The target is the crossover junction endodeoxyribonuclease RuvC from Chlamydiia.

Target sequence: MTKTLKIIGIDPGTNITGYGIASFDGFNFSAIDYGCIRPPSSLKLSDRYLIIYDSIAHLLEQHTVNALVVETQFASKANPQSGIKLGMARGAIIIAAKKRQIPVYEYSPTQVKLAAVGYGHASKHQVQAMIQSQFQLNQLPPPDAADALALTLCYMYSHKNKQAFSEL

Starting minibinder sequence: MKQLAPPIIIPDQISPQGNKYIAKITPYESDDGKELFEDIIEKFLMPDSDGNEVIFEIESMRRVDR

Predicted complex (target, then binder):
């Protein structure tokens, strides 16, 4: 018997962090809550990371979730400073989940696109359109929220097939 | 989506981290009339590293069951 799962996906960013909360009952996906966290860009990075942490903690108080899902981070030789900043934002998100004893999972960008669109090289616009369709949203979701919702699909399909990727 | 009512302001909220915030909630109905949604803007007040008060926000689209 498949239980109803509620999963939060997070797309980290120091300027915009997307989130998506979805439920899965074994047959249907439903988007419960999705949106964006926007720390003021004029703030020091440390203040922005605190805002991200506080925002995730707030969302986790509003919703009882079974898991938090983030994208796998790879080192980028083209923009290594951006990768470091993203890793710190990602760290704040992971800590917020772990303080509430919520397990954290990760999926590669290719896996996320495959789950959302059906192939691994989808454009950002293709992901937005497919997430709108899959969750039957009345408006195109913001790109970062769409990416976050796509992560929930990744987890739900992996869970259904008993193919969980690395728990963090 | 169709807006069902003017926005409602909920004052004097406190986040899990102790930040004061307000929520602005605007209710919507799906085009087929079967689903209810809320556009929610939560504005939080916190001190920055220099002690200045700053505002950050979360903007959400949230499904509401009938």
């Amino acid at each position: 018997m498949t239980k109803t799962l509620k999963i939060i996906g997070i797309d980290p960013g120091t300027n915009i962090t997307g989130y998506g909360i979805a439920s899965f009952d074994g047959f249907n996906f439903s988007a419960i809550d999705y949106g964006c966290i926007r720390p003021p860009s004029s703030l020091k990075l440390s203040d922005r990371y605190l805002i991200i942490y506080d925002s995730i903690a707030h969302l986790l108080e509003q919703h009882t979730v079974n898991a938090l899902v983030v994208e796998t981070q790879f080192a980028s030789k083209a923009n290594p400073q951006s990768g470091i900043k993203l890793g710190m934002a990602r760290g704040a998100i992971i800590i917020a989940a772990k303080k509430r004893q919520i397990p954290v999972y990760e999926y590669s960008p290719t896996q996320v696109k495959l789950a959302a669109v059906g192939y691994g090289h989808a454009s950002k616009h293709q992901v937005q359109a497919m997430i709108q369709s899959q969750f039957q949203l009345n408006q195109l979701p913001p790109p970062d929220a769409a990416d976050a919702l796509a992560l929930t699909l990744c987890y739900m399909y992996s869970h259904k097939n008993k193919q969980a990727f690395s728990e963090l | 989506m169709k807006q069902l009512a003017p926005p409602i302001i909920i004052p004097d909220q406190i986040s899990p981290q102790g930040n004061k915030y307000i929520a602005k909630i605007t209710p919507y109905e799906s085009d087929d009339g079967k689903e209810l949604f809320e556009d929610i803007i939560e504005k939080f007040l916190m001190p920055d590293s220099d002690g200045n008060e700053v505002i950050f926000e979360i903007e959400s689209m949230r499904r509401v069951d009938r």

Nothing here is measured: every structure and every effect on binding is a computed prediction.

Problem: Up, down or flat: how does F56Y affect predicted binding?

Solution: Up. In the binder's fifth strand, Phe56 rests against target Ile51, and Tyr56 does the same. Tyrosine keeps the aromatic ring and adds a hydroxyl, but no new contact explains the gain. This mutant becomes the reference, the best design so far, on which further mutations are made and judged.

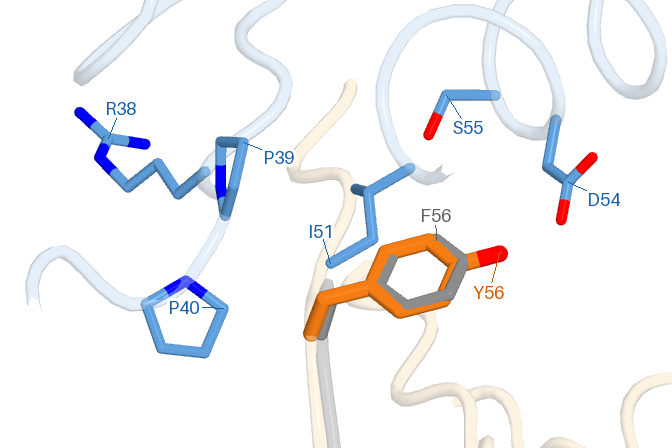
F56Y beside target Pro40, Ile51 and Ser55, with the old side chain in gray, the new one in orange and target residues in blue. Throughout, dashed lines are the polar contacts of just the one model drawn; the text counts only contacts that most of the models share.

Problem: Suppose only mutants with better predicted binding make the cut. Does S30N qualify?

Solution: It doesn't; predicted binding goes down. This binder loop position only grazes target Asn138, whether it holds serine or the larger asparagine, so the contacts leave the loss unexplained. The reference keeps Ser30.

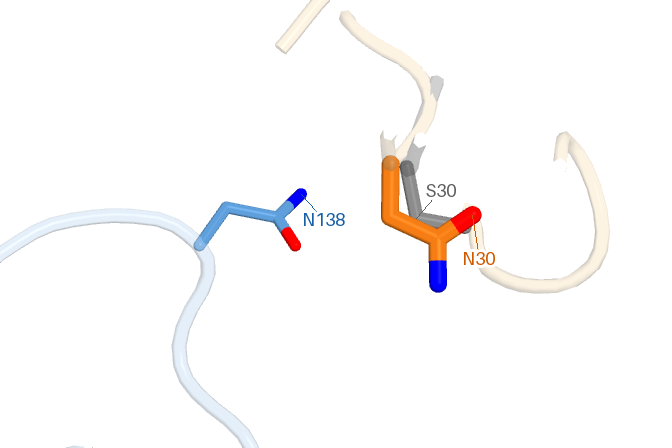
S30N near target Asn138.

Problem: True or false: D48W+D50W would cost the binder some of its predicted binding.

Solution: True, and the predicted loss is large. In the reference, binder Asp48 in the fourth strand brushes target Leu43 and Asp47, while the loop residue Asp50 forms a salt bridge with target Lys44. The mutant cannot be placed reliably on the target. Losing that charge pair or adding two bulky rings could be responsible. Both aspartates stay.

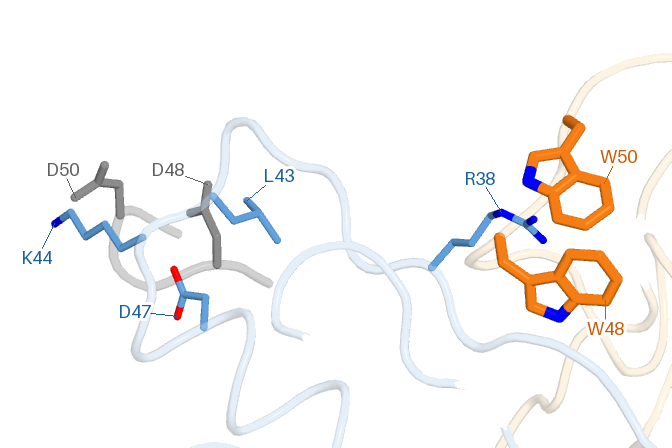
D48W+D50W overlaid on the reference pose, with target Leu43, Lys44 and Asp47.

Problem: Does Q17S+R63K weaken predicted binding?

Solution: No, it is predicted to strengthen it. Binder Gln17, in a loop, lies against target Asp54 and Ala57; the shorter Ser17 gives up Ala57 but adds a hydrogen bond to Asp54. In the fifth strand, Lys63 keeps the arginine's backbone bond and packing with target Ile32, and recovers a hydrogen bond to target Ser30 seen in the starting design. Either polar contact may help, and both mutations enter the reference.

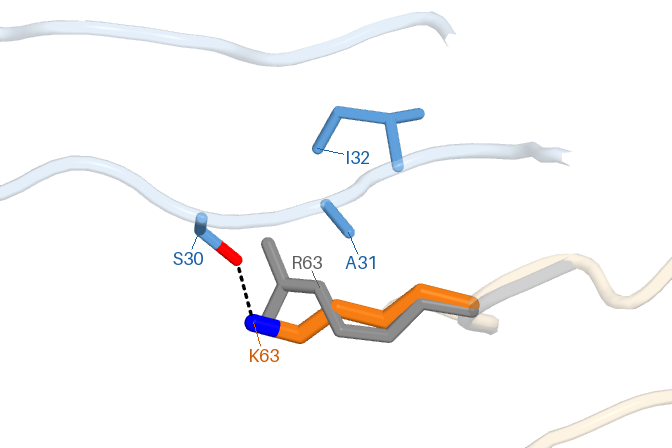
R63K beside target Ser30, Ala31 and Ile32.

Problem: Is N19P+F37I+E38L+F44I worth pursuing for predicted binding?

Solution: No, it is predicted to bind far worse. In the binder's third strand, Pro19 loses the hydrogen bond from Asn19 to target Asp54. In the fourth, Ile44 loses the phenylalanine's packing against target His58, Ile37 only skims target Asn138 where Phe37 packed, and position 38 has no lasting contact either way.

Nearby, binder Ser17 lets go of Asp54 and binder Pro16 of His58. New contacts from binder Asp31 to target Asn138 and binder Tyr56 to target Pro40 do not compensate. Proline may distort the strand and loosen the hold on the target helix carrying Asp54 and His58, though no mutation is isolated. The reference stands.

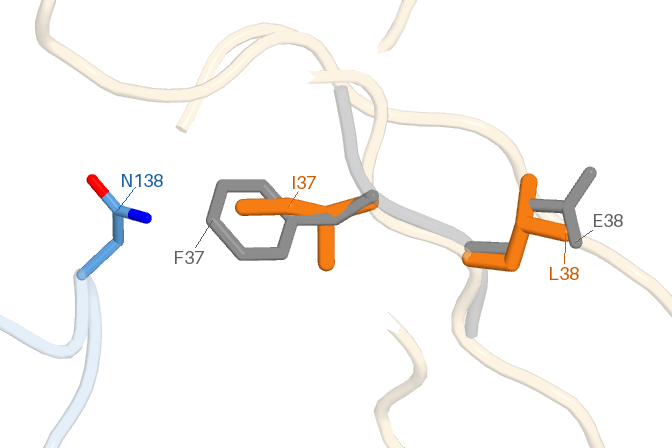
F37I+E38L near target Asn138.

Problem: Hypothetically, would Y56D+K63L leave this binder with a better or a worse predicted hold on the target?

Solution: Much worse, in the prediction. Binder Tyr56 covers target Ile51 in the reference, and binder Lys63 bonds to target Ser30 and Ile32; the mutant has no dependable bound arrangement. Aspartate puts a charge where a ring met a hydrophobic side chain, and leucine's side chain cannot hydrogen-bond. Either could matter, and neither is kept.

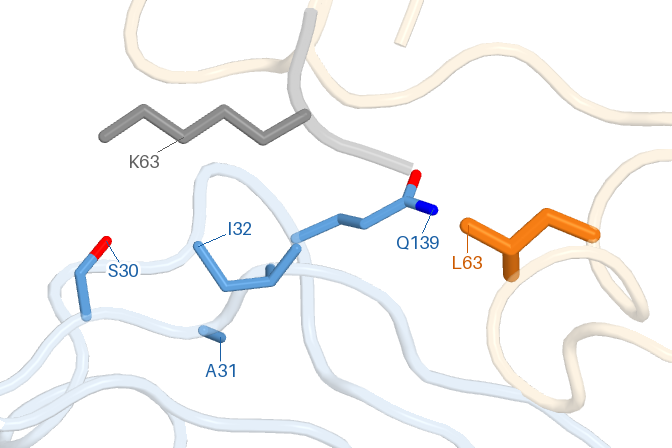
K63L overlaid on the reference pose, with target Ser30, Ile32 and Gln139.

Problem: Does predicted binding go up, go down or stay flat with S17N+N19R+L36D+I55V?

Solution: Down, by a large margin. Binder Ser17 and Asn19 both hydrogen-bond to target Asp54 in the reference, whereas Leu36 has no stable target contact and Ile55 hardly reaches target Pro40. The mutant's placement is too uncertain to read. Longer side chains may spoil the fit at Asp54, or aspartate may unsettle the binder's fourth strand. All four mutations are dropped.

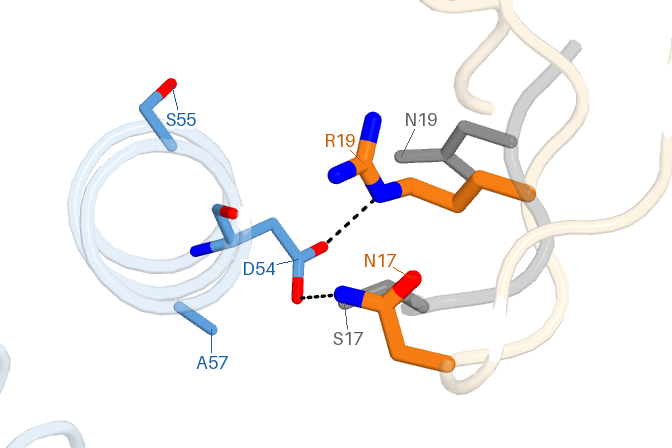
S17N+N19R beside target Asp54, Ser55 and Ala57.

Problem: If a mutant must improve predicted binding to earn a place, does I22V qualify?

Solution: It doesn't; predicted binding is about flat. Neither isoleucine nor valine at this position in the binder's third strand holds a contact with the target. Both are branched, hydrophobic residues suited to strands, which may be why the swap matters little. Ile22 stays.

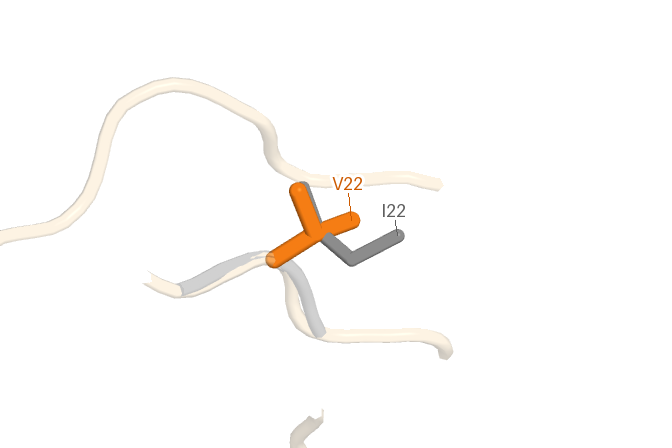
I22V, with no target residue close enough to be drawn.

Problem: True or false: Y56R would cost the binder some predicted binding.

Solution: True, a great deal is lost in the prediction. With arginine replacing the binder ring that sits on target Ile51, no convincing complex emerges. Because this mutation comes alone, it shows that position 56 is sensitive. A flexible, charged side chain is probably a poor partner for Ile51, which also fits the earlier mutant carrying aspartate here. Tyr56 stays.

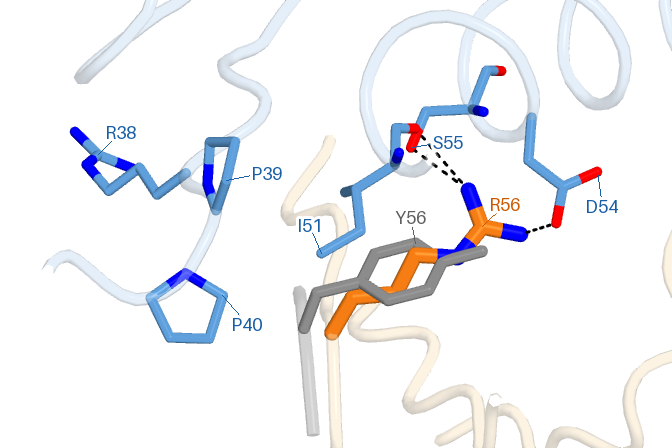
Y56R among target Arg38, Pro40, Ile51 and Asp54.

Problem: Does M1Q+Y56R+E59K+R62A weaken modelled binding?

Solution: Yes, severely. In the reference, binder Met1 leans on the target loop at Asn138 and Gln139. Along the fifth strand, Tyr56 meets target Ile51, Glu59 pairs its backbone with target Cys36, and Arg62 makes a salt bridge to target Asp33 and a hydrogen bond to target Gln62. The mutant finds no reliable position. Y56R does that by itself, so little can be learned about the other three. The reference is unchanged.

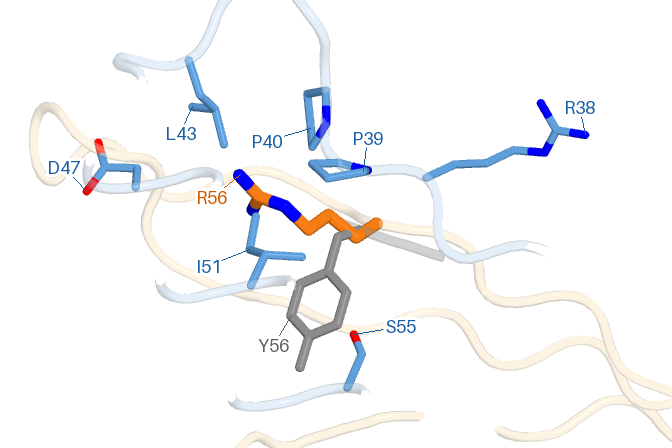
Y56R overlaid on the reference pose, with target Arg38, Leu43, Asp47 and Ile51.

Problem: Judged on predicted binding, is S49Y+E57Q worth pursuing?

Solution: No, it is predicted to bind worse. Binder Ser49, in a loop, hydrogen-bonds to target Asp47 through both backbone and side chain. Tyr49 holds no lasting contact, and neighbouring Asp50 loses its salt bridge to target Lys44. Binder Gln57 keeps the backbone pairing with target Arg38, and binder Glu59 gains packing and a salt bridge with that arginine. The disturbed loop seems the likelier cause, though the mutations are not separated. Neither carries forward.

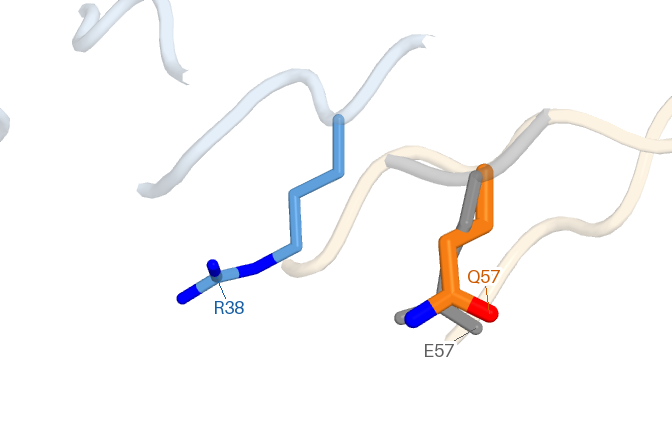
E57Q beside target Arg38.

Problem: Would S17K+F44L+D48H+R62L be expected to make this binder worse at gripping the target, or better?

Solution: Far worse. The mutations remove binder Ser17's hydroxyl near target Asp54, Phe44's ring against target His58 and Arg62's charge opposite target Asp33, and also replace the lightly engaged binder Asp48. No trustworthy pose remains to show what the new residues do. Weakening several anchors together is a plausible reason, and the reference holds.

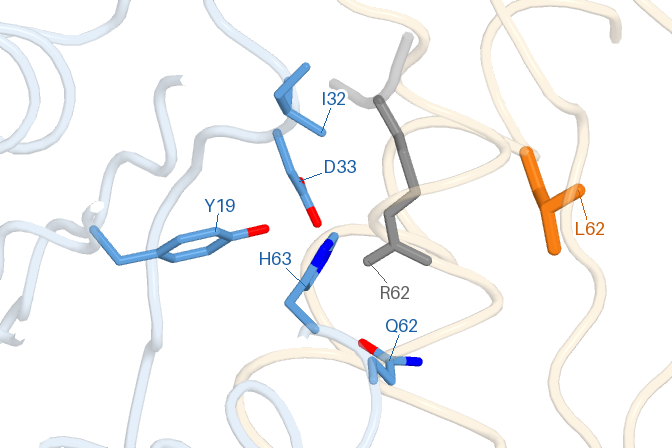
R62L overlaid on the reference pose, with target Asp33, Gln62 and His63.

Problem: Up, down or flat: what does S17K+E59Y do to predicted binding?

Solution: Down. Lysine might look a natural partner for target Asp54, yet binder Lys17 scarcely meets it, and the hydrogen bonds from both Ser17 and Asn19 disappear. Binder Tyr59 keeps the backbone pairing with target Cys36 and adds packing against target Gly35, while binder Glu57 gains a salt bridge to target Arg38. Fit may matter more than opposite charge at Asp54, although E59Y could share the blame. Both mutations are set aside.

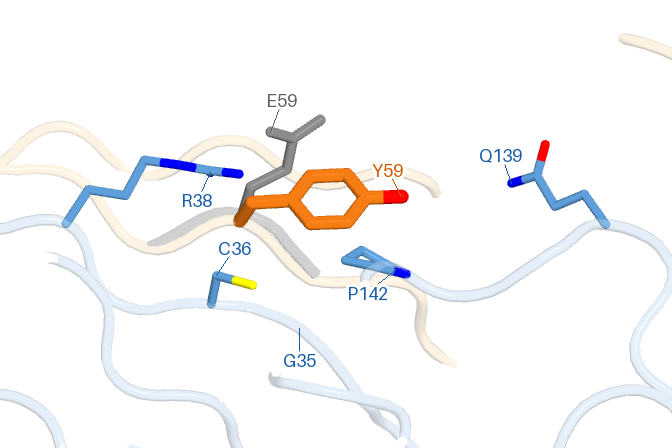
E59Y beside target Gly35, Cys36 and Arg38.

Problem: With room only for mutants that improve predicted binding, does V54W+E57S qualify?

Solution: It doesn't; predicted binding is roughly level. In the binder's fifth strand, Trp54 keeps valine's contact with target Leu43 and also reaches target Pro40, while Ser57 preserves the backbone bond to target Arg38. Binder Ile58 and Glu59 gain packing with target His58 and Arg38, respectively. However, binder Ser49 loses its bonds to target Asp47, and binder Asp48 comes close to that like charge. Gains and losses may cancel, and the reference stays.

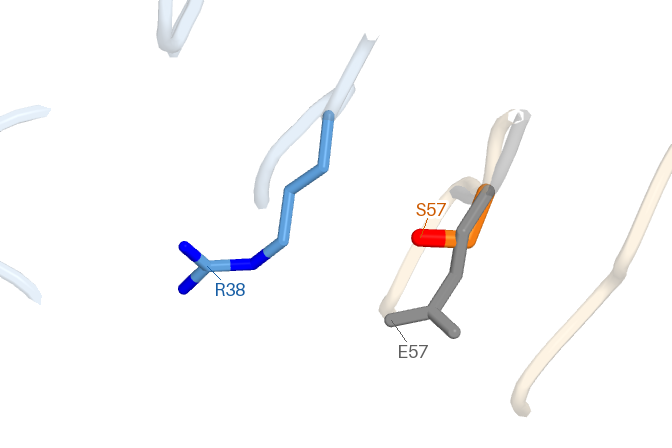
E57S beside target Arg38.

Problem: True or false: M1N+S17N+S49Y+R62Y would reduce the binder's expected binding.

Solution: True, and the predicted drop is steep. Each replaced binder residue has a target partner in the reference: Met1 has Asn138 and Gln139, Ser17 has Asp54, Ser49 has Asp47, and Arg62 has Asp33 and Gln62. The mutant cannot be positioned with confidence. Changing the partners of three target aspartates may be too much, but the individual effects are unknown. None is adopted.

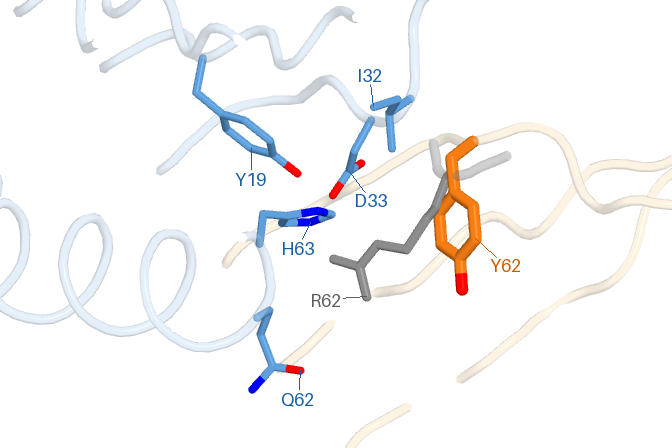
R62Y among target Tyr19, Asp33, Gln62 and His63.

Problem: Is F37S+R62N predicted to weaken binding?

Solution: Yes, greatly. Binder Phe37 lies against target Asn138 in the reference, and binder Arg62 engages target Asp33 and Gln62; how the mutant would sit is unresolved. Serine removes a large hydrophobic group from the fourth strand, and neutral asparagine cannot form a salt bridge. Either may explain the result, so the reference keeps Phe37 and Arg62.

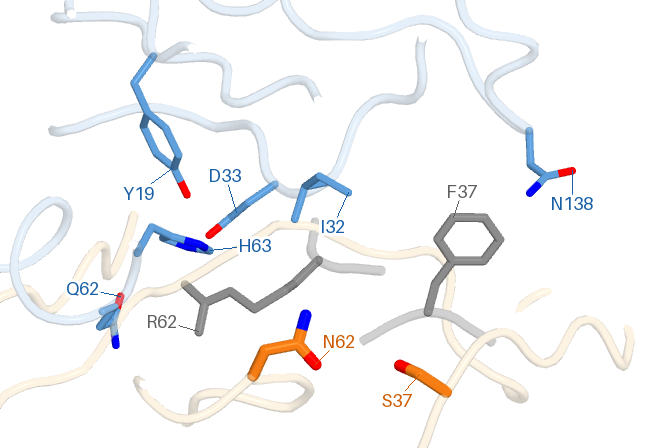
F37S+R62N overlaid on the reference pose, with target Asp33, Gln62 and Asn138.

Problem: Is P16V+N19Y+F37I+E38L worth pursuing for predicted binding?

Solution: Yes, it is predicted to bind better. Binder Tyr19 hydrogen-bonds to target Asp54 as asparagine did, and also packs against it. In the nearby loop, Val16 keeps proline's contact with target Glu61 and trades target His58 for Ala57, while binder Ile58 picks up His58. Binder Ile37 only skims target Asn138 and Leu38 has no lasting contact, but binder Asp31 gains packing and a backbone hydrogen bond with Asn138.

F37I+E38L also appears in the much poorer mutant with N19P+F44I, so the difference between the two lies at positions 16, 19 and 44. A closer fit to the target helix is a reasonable inference, though no single mutation can claim the gain. All four enter the reference.

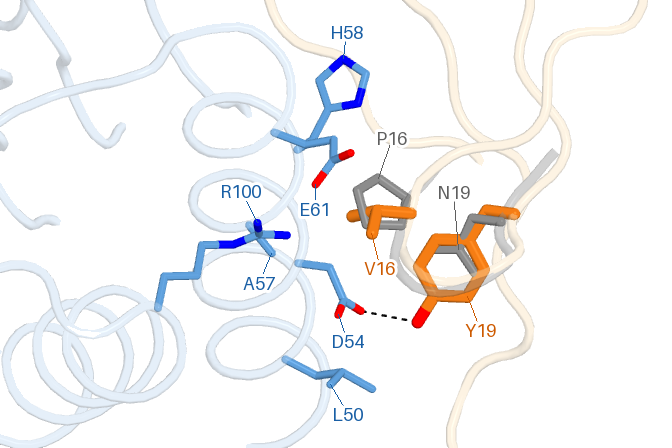
P16V+N19Y beside target Asp54, Ala57, His58 and Glu61.

Problem: With E57A, would the binder be predicted to hold the target better or worse?

Solution: Neither, to any clear degree. Binder Ala57 makes the same backbone hydrogen bond to target Arg38 as Glu57. That bond also survives with glutamine and serine, suggesting that this position works mainly through its backbone. The reference keeps Glu57.

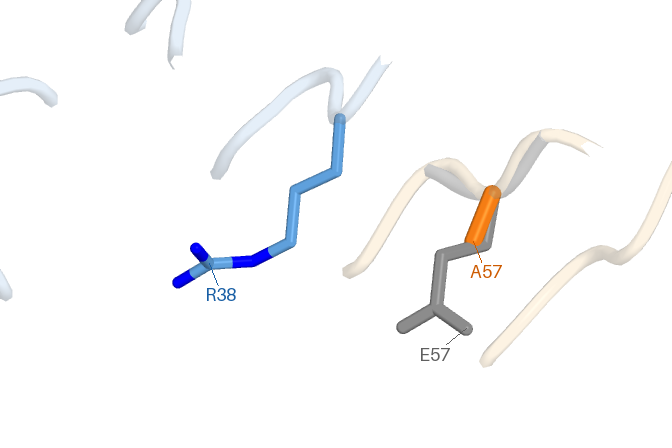
E57A beside target Arg38.

The best design overall carries P16V+Q17S+N19Y+F37I+E38L+F56Y+R63K. It is predicted to bind far better than the starting design, and its interface is modelled with confidence.

Final sequence: MKQLAPPIIIPDQISVSGYKYIAKITPYESDDGKELILDIIEKFLMPDSDGNEVIYEIESMRKVDR

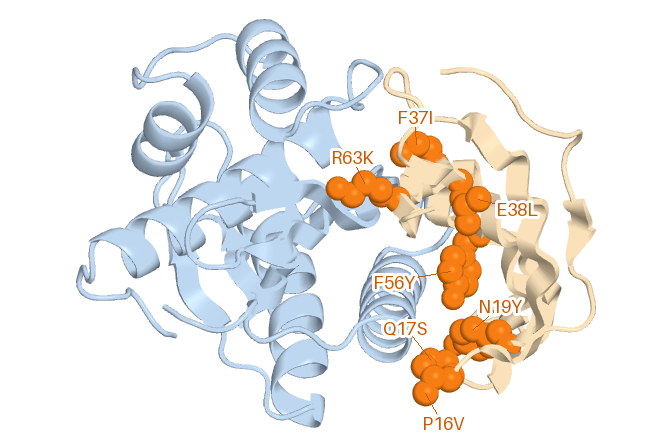
The whole final complex, with the target in pale blue, the binder in pale orange and the side chains that differ from the start as orange spheres.

Against this target, the predictions favor a binder strand that pairs with a target strand: binder positions 57, 59, 61 and 63 make backbone bonds to target Arg38, Cys36, Tyr34 and Ile32. The side chain at 57 can shrink to alanine with little effect. Position 56 favors an aromatic ring against target Ile51, with tyrosine ahead of phenylalanine, and the hydrophobic binder residues Met46, Val54 and Ile58 pack nearby. Binder Arg62 supplies a positive charge for target Asp33. Every mutant replacing it fares far worse, though always with other mutations present.

Along the target helix, the favored combination offers Asp54 hydrogen bonds from a small Ser17 and an aromatic Tyr19 on the binder, sets binder Val16 against Ala57 and Glu61, and surrounds His58 with binder Tyr21, Glu42, Phe44 and Ile58. Elsewhere, the short polar binder residues Ser49 and Asp50 meet target Asp47 and Lys44, while binder Met1 and Asp31 hold target Asn138.

The predictions argue most directly against arginine at binder position 56, and probably any charge there, and against asparagine at 30. With less certainty, because the mutations come in groups, they also disfavor lysine or asparagine at 17, proline or arginine at 19, serine at 37, losing the ring at 44, bulky aromatics at 48 to 50, and giving up Arg62.